Scientist: The target is a TDG/mug family DNA glycosylase from Eubacteriales: MYSSKSESNKPLPDIIKEDLDVLFIGYNPGLKSAQEGHHYAGKSNRFWKLLYDAGLTPRKLHPYEDRELLHYGYGSTNIIDRETKSAAELTDEEYEVGREKLKGLLRKYHPKIACYVGIGVYQRFAKKKEIKPGLQSNSIVEGVLDYVCSSSSGLNRIPIDEQINCFKGVLELLKNLK

The starting minibinder is: SIEELTRINIELSLAIQQVYRELRKNAKNLSPATRRQLEQRLRQLRQQYSEFADIVDEAERERRRRQ

Backbone model:
Amino acid sequence: MYSSKSESNKPLPDIIKEDLDVLFIGYNPGLKSAQEGHHYAGKSNRFWKLLYDAGLTPRKLHPYEDRELLHYGYGSTNIIDRETKSAAELTDEEYEVGREKLKGLLRKYHPKIACYVGIGVYQRFAKKKEIKPGLQSNSIVEGVLDYVCSSSSGLNRIPIDEQINCFKGVLELLKNLK
Amino acid sequence: SIEELTRINIELSLAIQQVYRELRKNAKNLSPATRRQLEQRLRQLRQQYSEFADIVDEAERERRRRQ
């Protein structure tokens, strides 16, 4: 079931509330995710496995359980709202609009950590070409720490252990904040 | 060092987070004077963060030129 809002109808509604520990931010919804109304629903997407293997969730969640992220203090959104088969279809104009939208979301909801699931997501958001994975030196939105991991797409050829270690760094950062 | 500058930036971010949460947690019970004090502190922290972020950006640009 999709929630309808009077001023904006997103293909995939955000999983978000104020003062989250971590807000996960992807490129945009895949076709399967938009069709099913659940985040990271693509069959080959590694997102749910990565969260579990990194210790961020106590079990591997199914995409149908995506709203349970809120129970753990997590949320999920995307920099671009339009669903596509591939992120390669996204345009510079869409990124500009998405960048301003995302700044507004971060200012409104104030998560402790914005975790970008894709180096390119952060490159576009920060307008920086050279991005080192992990905790960023500056925050784009004051008071929100920026943390960068690689894309969870099954097309990503980065070894799974490296991706898991990056997500483990989010958990370690959270522990150090408390 | 860039590492030390980054740590200071994180500390400023945490201070901002704390002030914001105090404003939300106590919204009904804050006197107008206390709310104004917290909002002034938030503005000061954001100004400090902005100035410090410029320093970090400059330090990062200099490091990249050497690599």
């Amino acid at each position: 079931m999709y929630s309808s809002k009077s001023e904006s109808n997103k293909p995939l509604p955000d999983i978000i509330k104020e003062d989250l520990d971590v807000l996960f931010i992807g490129y945009n919804p895949g076709l399967k995710s938009a069709q099913e109304g659940h985040h990271y629903a693509g069959k080959s997407n590694r997102f749910w496995k990565l969260l579990y293997d990194a210790g961020l969730t106590p079990r591997k969640l199914h995409p149908y359980e995506d709203r349970e992220l809120l129970h753990y203090g997590y949320g999920s959104t995307n920099i671009i709202d339009r669903e596509t088969k591939s992120a390669a279809e996204l345009t510079d104009e869409e990124y500009e609009v998405g960048r301003e939208k995302l700044k507004g979301l971060l200012r409104k909801y104030h998560p402790k950590i914005a975790c970008y699931v894709g180096i390119g997501v952060y490159q576009r958001f920060a307008k920086k070409k050279e991005i080192k994975p992990g905790l960023q030196s500056n925050s784009i939105v004051e008071g929100v720490l920026d943390y960068v991991c690689s894309s969870s797409s099954g097309l990503n050829r980065i070894p799974i252990d490296e991706q898991i270690n990056c997500f483990k760094g989010v958990l370690e950062l959270l522990k150090n904040l408390k | 060092s860039i590492e030390e500058l980054t740590r200071i930036n994180i500390e400023l971010s945490l201070a901002i987070q704390q002030v914001y949460r105090e404003l939300r947690k106590n919204a009904k019970n804050l006197s107008p004077a206390t709310r104004r004090q917290l909002e002034q502190r938030l503005r000061q922290l954001r100004q400090q963060y902005s100035e410090f972020a410029d320093i970090v950006d400059e330090a990062e640009r200099e490091r990249r030129r050497r690599q």

Where do they meet?

Colleague: Two binder helices lie against the target's loops around His110 and from Leu135 to Gly143, reaching Leu145 on a strand and Leu177 on a helix. Every structure and outcome here is computed, with no affinity measured.

Scientist: We begin with R21N in binder helix 1, where arginine grazes the target's Asp19 and Lys112. Is it tolerated?

Colleague: No, predicted affinity is lost, and no reliable pose emerges. Asparagine may lack the charge and reach to engage Asp19.

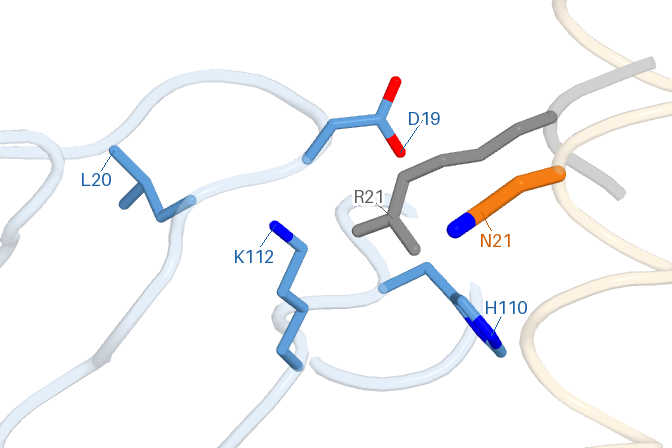
R21N near target Asp19 and Lys112, with the old side chain gray, the new orange and target residues blue. Here and below, any dashes link polar atoms that lie close in one sampled model; the description keeps to bonds found in a majority of the models.

Scientist: Leu14, in the same helix, rests against target Leu177. True or false: L14Q would cost some binding.

Colleague: True, predicted binding drops and the pose becomes uncertain. A polar amide is probably a poor partner for leucine.

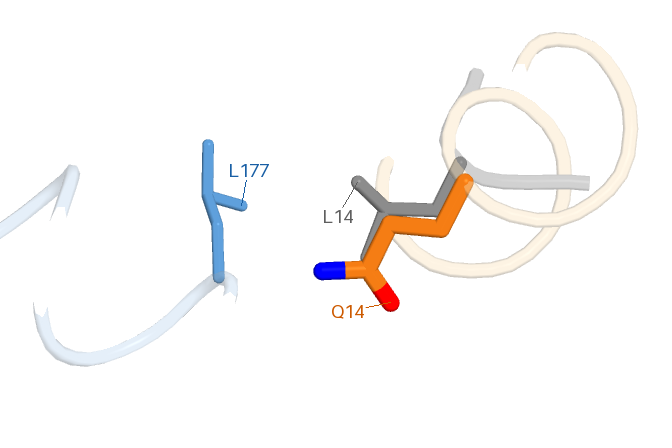
L14Q overlaid beside target Leu177.

Scientist: Gln17 hydrogen-bonds to the target backbone at Lys112 and Gly143, while Val56 in helix 2 touches target Asn138. Would Q17F with V56I hold more firmly?

Colleague: No, less firmly in the prediction, with no dependable pose. Phenylalanine cannot make those bonds, though either mutation could be responsible.

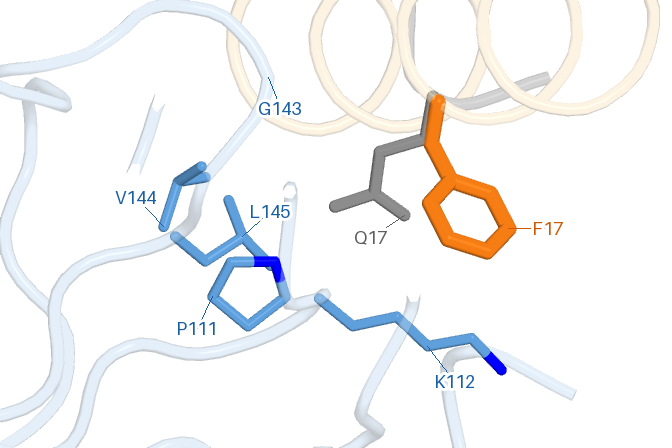
Q17F overlaid near target Lys112 and Gly143.

Scientist: Does Q17L alone, replacing that same amide, make a weaker binder?

Colleague: Yes, it is predicted weaker, again without a settled pose. The target's backbone here likely needs a hydrogen-bonding partner.

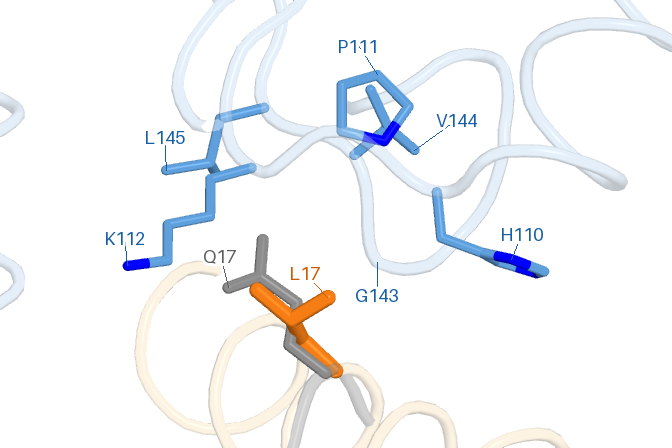
Q17L overlaid near target His110, Lys112 and Gly143.

Scientist: Asp57 in helix 2 forms a salt bridge with target Lys128 and a hydrogen bond with target Asn138. True or false: D57N binds less tightly than the running best.

Colleague: True, as modelled, and its placement is unclear. Asparagine keeps the shape but drops the charge, which presumably matters near Lys128. The starting design stays.

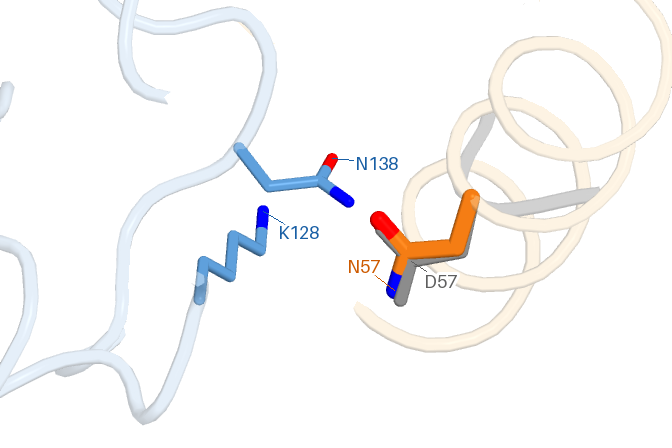
D57N overlaid near target Lys128 and Asn138.

Scientist: Phe52 in helix 2 has no lasting target contact. Is F52L tolerated?

Colleague: Yes, predicted affinity even improves, so it joins the running best. Leucine makes no steady contact either, and binder Arg24 stops packing against target Glu18. The contacts don't explain the gain.

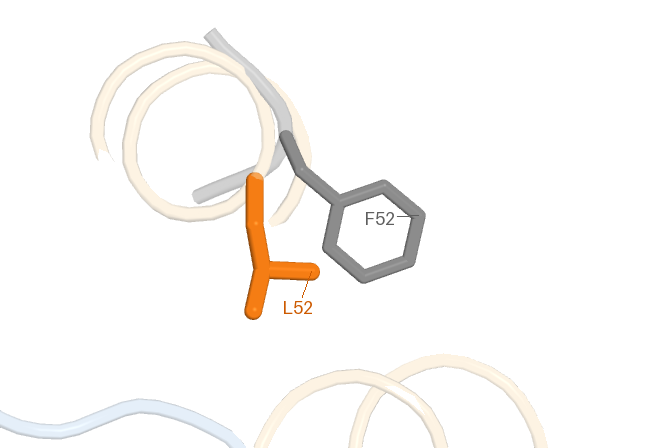
F52L, with no target residue close enough to draw.

Scientist: Gln17 still bonds to the target backbone at Lys112 and Gly143. True or false: Q17N would cost binding.

Colleague: False, it gains predicted binding and is carried forward. Asparagine bonds to the target backbone at His110, Pro111 and Gly143, and binder Arg21 gains a backbone bond to target Asp19. The shorter amide may fit these loops more snugly, while supplying bonds that leucine and phenylalanine cannot.

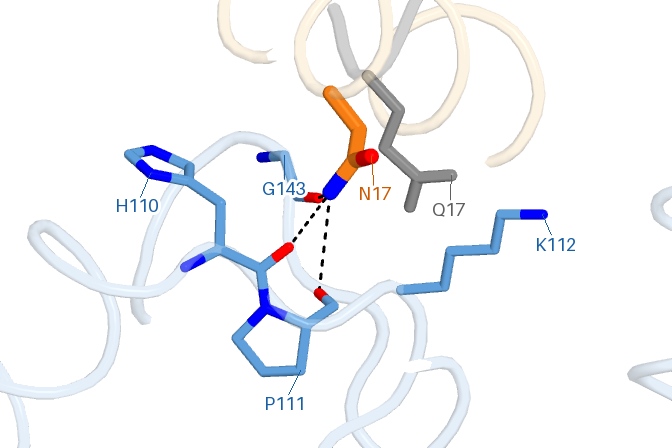
Q17N among target His110, Pro111, Lys112 and Gly143.

Scientist: Arg21 now has a salt bridge to target Asp19 and bonds to the backbone there and at Leu20. Asp57 bonds to target Asn138. Would R21D with D57I grip more firmly?

Colleague: No, far less firmly by prediction, with no trustworthy pose. Asp21 would probably repel Asp19, and isoleucine offers no side-chain hydrogen bond, but their shares can't be separated.

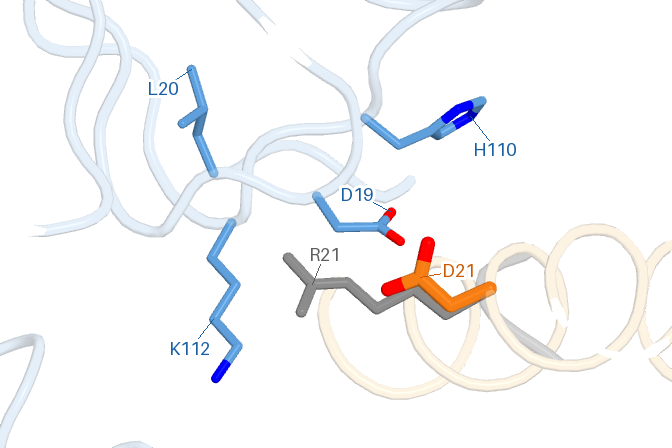
R21D overlaid near target Asp19, Leu20 and Lys112.

Scientist: Leu14 meets target Leu177, Ile16 lies against target Glu142 and Gly143, and Arg46 in helix 2 pairs with that glutamate. Do L14Q, I16L and R46L together weaken binding?

Colleague: Yes, predicted binding is much weaker and the pose unresolved. L14Q already hurt alone, and removing the salt bridge may add to that. The effect of I16L is unknown.

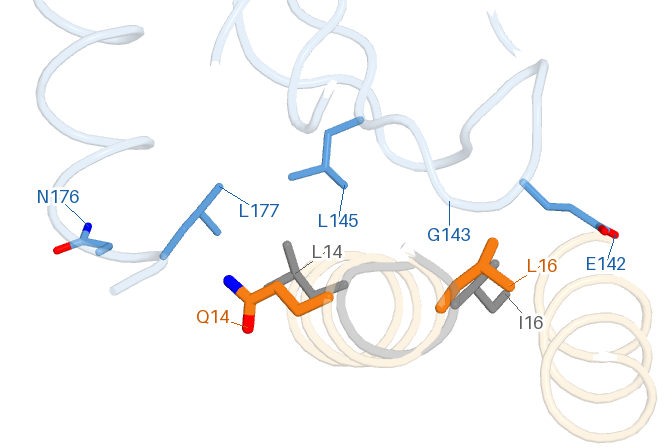
L14Q and I16L overlaid near target Glu142, Gly143 and Leu177.

Scientist: Ala33 in helix 2 makes no regular target contact. True or false: A33G binds less tightly than the running best.

Colleague: False, computed binding is roughly equal. Glycine also stays clear of the target, which probably explains the indifference. Alanine is kept.

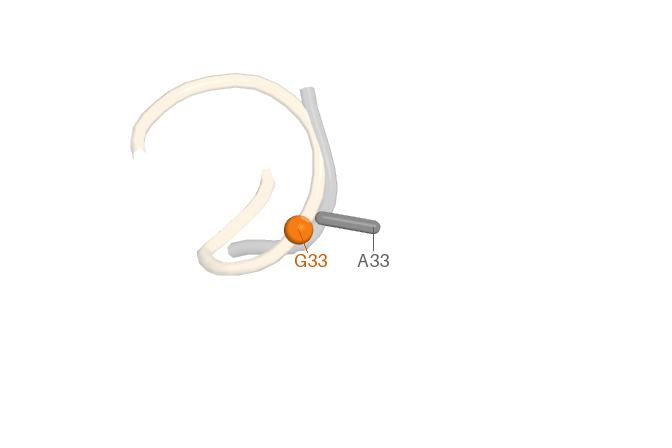
A33G, with no target residue within drawing range.

Scientist: Thr6 in helix 1 touches target Ser137, Arg46 pairs with target Glu142, and Ala53's backbone bonds to target Asn138. Are T6L, R46K and A53V tolerated together?

Colleague: Yes, predicted affinity improves, and all three enter the running best. Leu6 packs against target Leu135, Lys46 preserves the salt bridge, and Val53 leans on Asn138. Binder Ile10 also reaches target Leu173, although some hydrogen bonds to Asn138 disappear. Added hydrophobic packing plausibly helps, but no single mutation can take the credit.

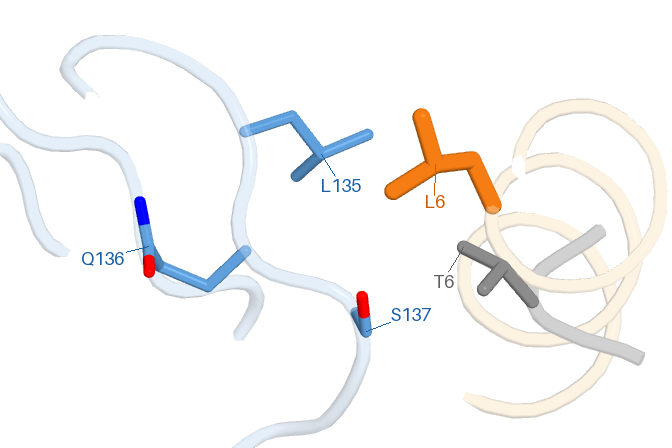
T6L beside target Leu135, Gln136 and Ser137.

Scientist: So Leu6, Leu14 and Val53 meet the target's Leu135, Leu177 and Asn138, respectively. True or false: L6I, L14Q and V53A would cost binding.

Colleague: True, the predicted loss is large. Ile6 shifts to target Ser137, Ala53 only brushes Asn138, and binder Lys46 loses its salt bridge. Gln14 still touches Leu177 and bonds to its backbone, but that seemingly cannot offset the poorer packing overall.

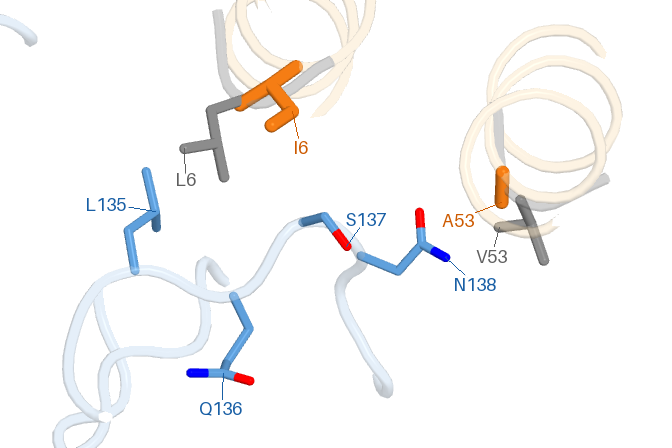
L6I and V53A along target Leu135 to Asn138.

Scientist: Tyr20 in helix 1 rests on target His110. In helix 2, Glu60 pairs with target Lys128 and Arg63 skims target Glu130. Would Y20F, E60Y and R63L hold more firmly?

Colleague: No, the modelled hold is far weaker, with no convincing pose. Losing the charge opposite Lys128 could contribute, as with D57N, but no mutation is isolated.

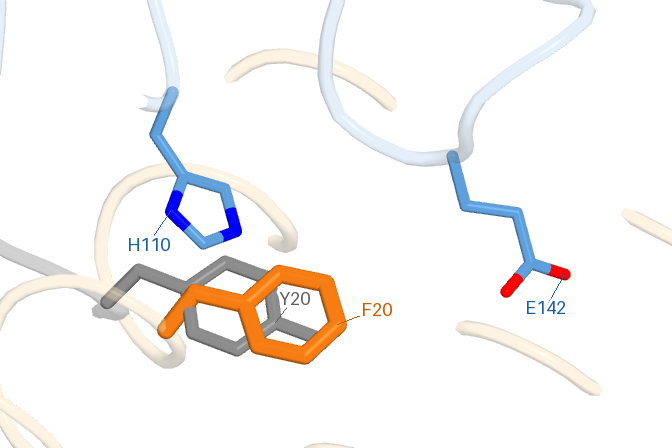
Y20F near target His110 and Glu142.

Scientist: Asn9 in helix 1 bonds to the target backbone at Gln136 and Ser137. Val53 touches target Asn138, and Arg63 skims target Glu130. Do N9S, V53N and R63N make a weaker binder?

Colleague: Yes, weaker in the prediction. Ser9 hardly reaches Ser137, Asn53 still touches Asn138, and Asn63 has no steady partner. Binder Asp57 and Glu60 gain hydrogen bonds, but packing thins elsewhere. Serine may be too short for the backbone bonds, though the other mutations could contribute.

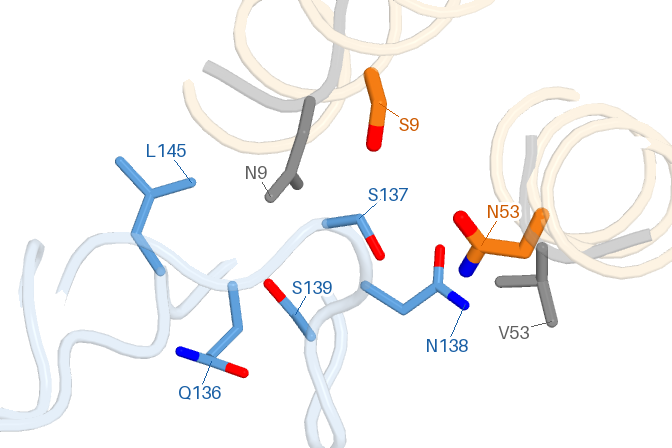
N9S and V53N along target Gln136 to Ser139.

Scientist: Tyr20 still rests on target His110. True or false: Y20Q binds less tightly than the running best.

Colleague: True, much less tightly, as computed. The binder takes a different pose, with Gln20 bonding to target Asn138. The ring may help position this version of the binder.

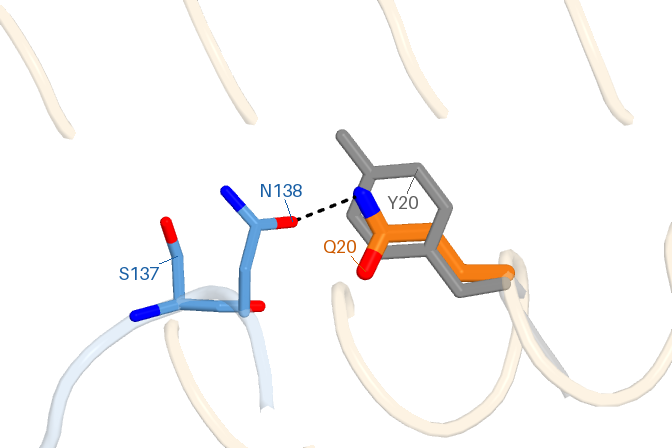
Y20Q overlaid near target Ser137 and Asn138.

Scientist: Leu5 in helix 1 just brushes target Ser137. Is L5F tolerated?

Colleague: No, predicted affinity falls sharply. The pose changes and phenylalanine finds no stable partner. So faint an original contact doesn't explain the loss.

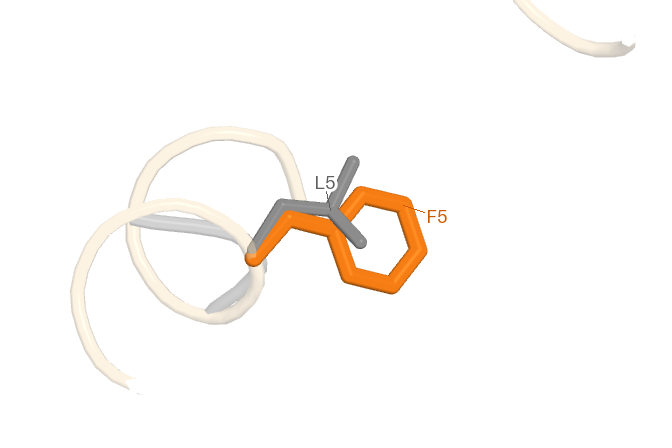
L5F overlaid, with no target residue close enough to draw.

Scientist: Tyr20 lies on target His110, and Arg63 grazes target Glu130. True or false: Y20Q with R63E would cost binding.

Colleague: False, predicted binding improves, and both are kept. Gln20 barely meets target Glu142, Glu63 has no steady contact, and binder Arg21 loses its backbone bond to target Asp19. R63E reverses the result of Y20Q alone, so the ring is not essential. The contacts don't reveal why, and R63E is untested by itself.

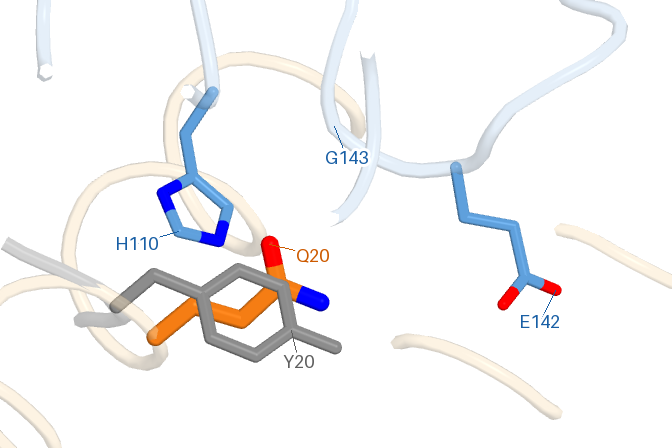
Y20Q near target His110, Glu142 and Gly143.

Scientist: Which design is best overall?

Colleague: That last one, carrying T6L, Q17N, Y20Q, R46K, F52L, A53V and R63E. It is predicted to bind far better than the start, with a confidently modelled interface: SIEELLRINIELSLAINQVQRELRKNAKNLSPATRRQLEQRLRQLKQQYSELVDIVDEAEREERRRQ

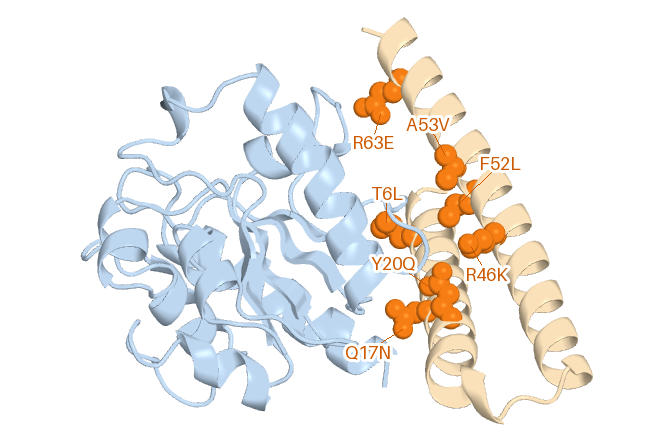
The final complex, with the target pale blue, the binder pale orange and mutated side chains as orange spheres.

Scientist: What does this target want from a binder?

Colleague: The predictions favor hydrophobic side chains at binder positions 6, 10 and 14, facing the target's Leu135, Leu145, Leu173 and Leu177. They favor amides that bond to the target's loop backbone: binder Asn9 at Gln136 and Ser137, and binder Asn17 at Gly143. Positive charges suit the acidic spots, with binder Arg21 and Arg24 at target Asp19, and binder Lys46 at target Glu142. Binder Ile16, Tyr49, Val53 and Val56 pack along the target's loop from Ser137 to Gly143, though their individual worth is untested.

The predictions argue against glutamine at binder position 14, hydrophobic residues at 17, phenylalanine at 5, and removing the charge at 21 or 57. Glutamine at 20 is favored only alongside Glu63, so those two mutations are best judged as a pair.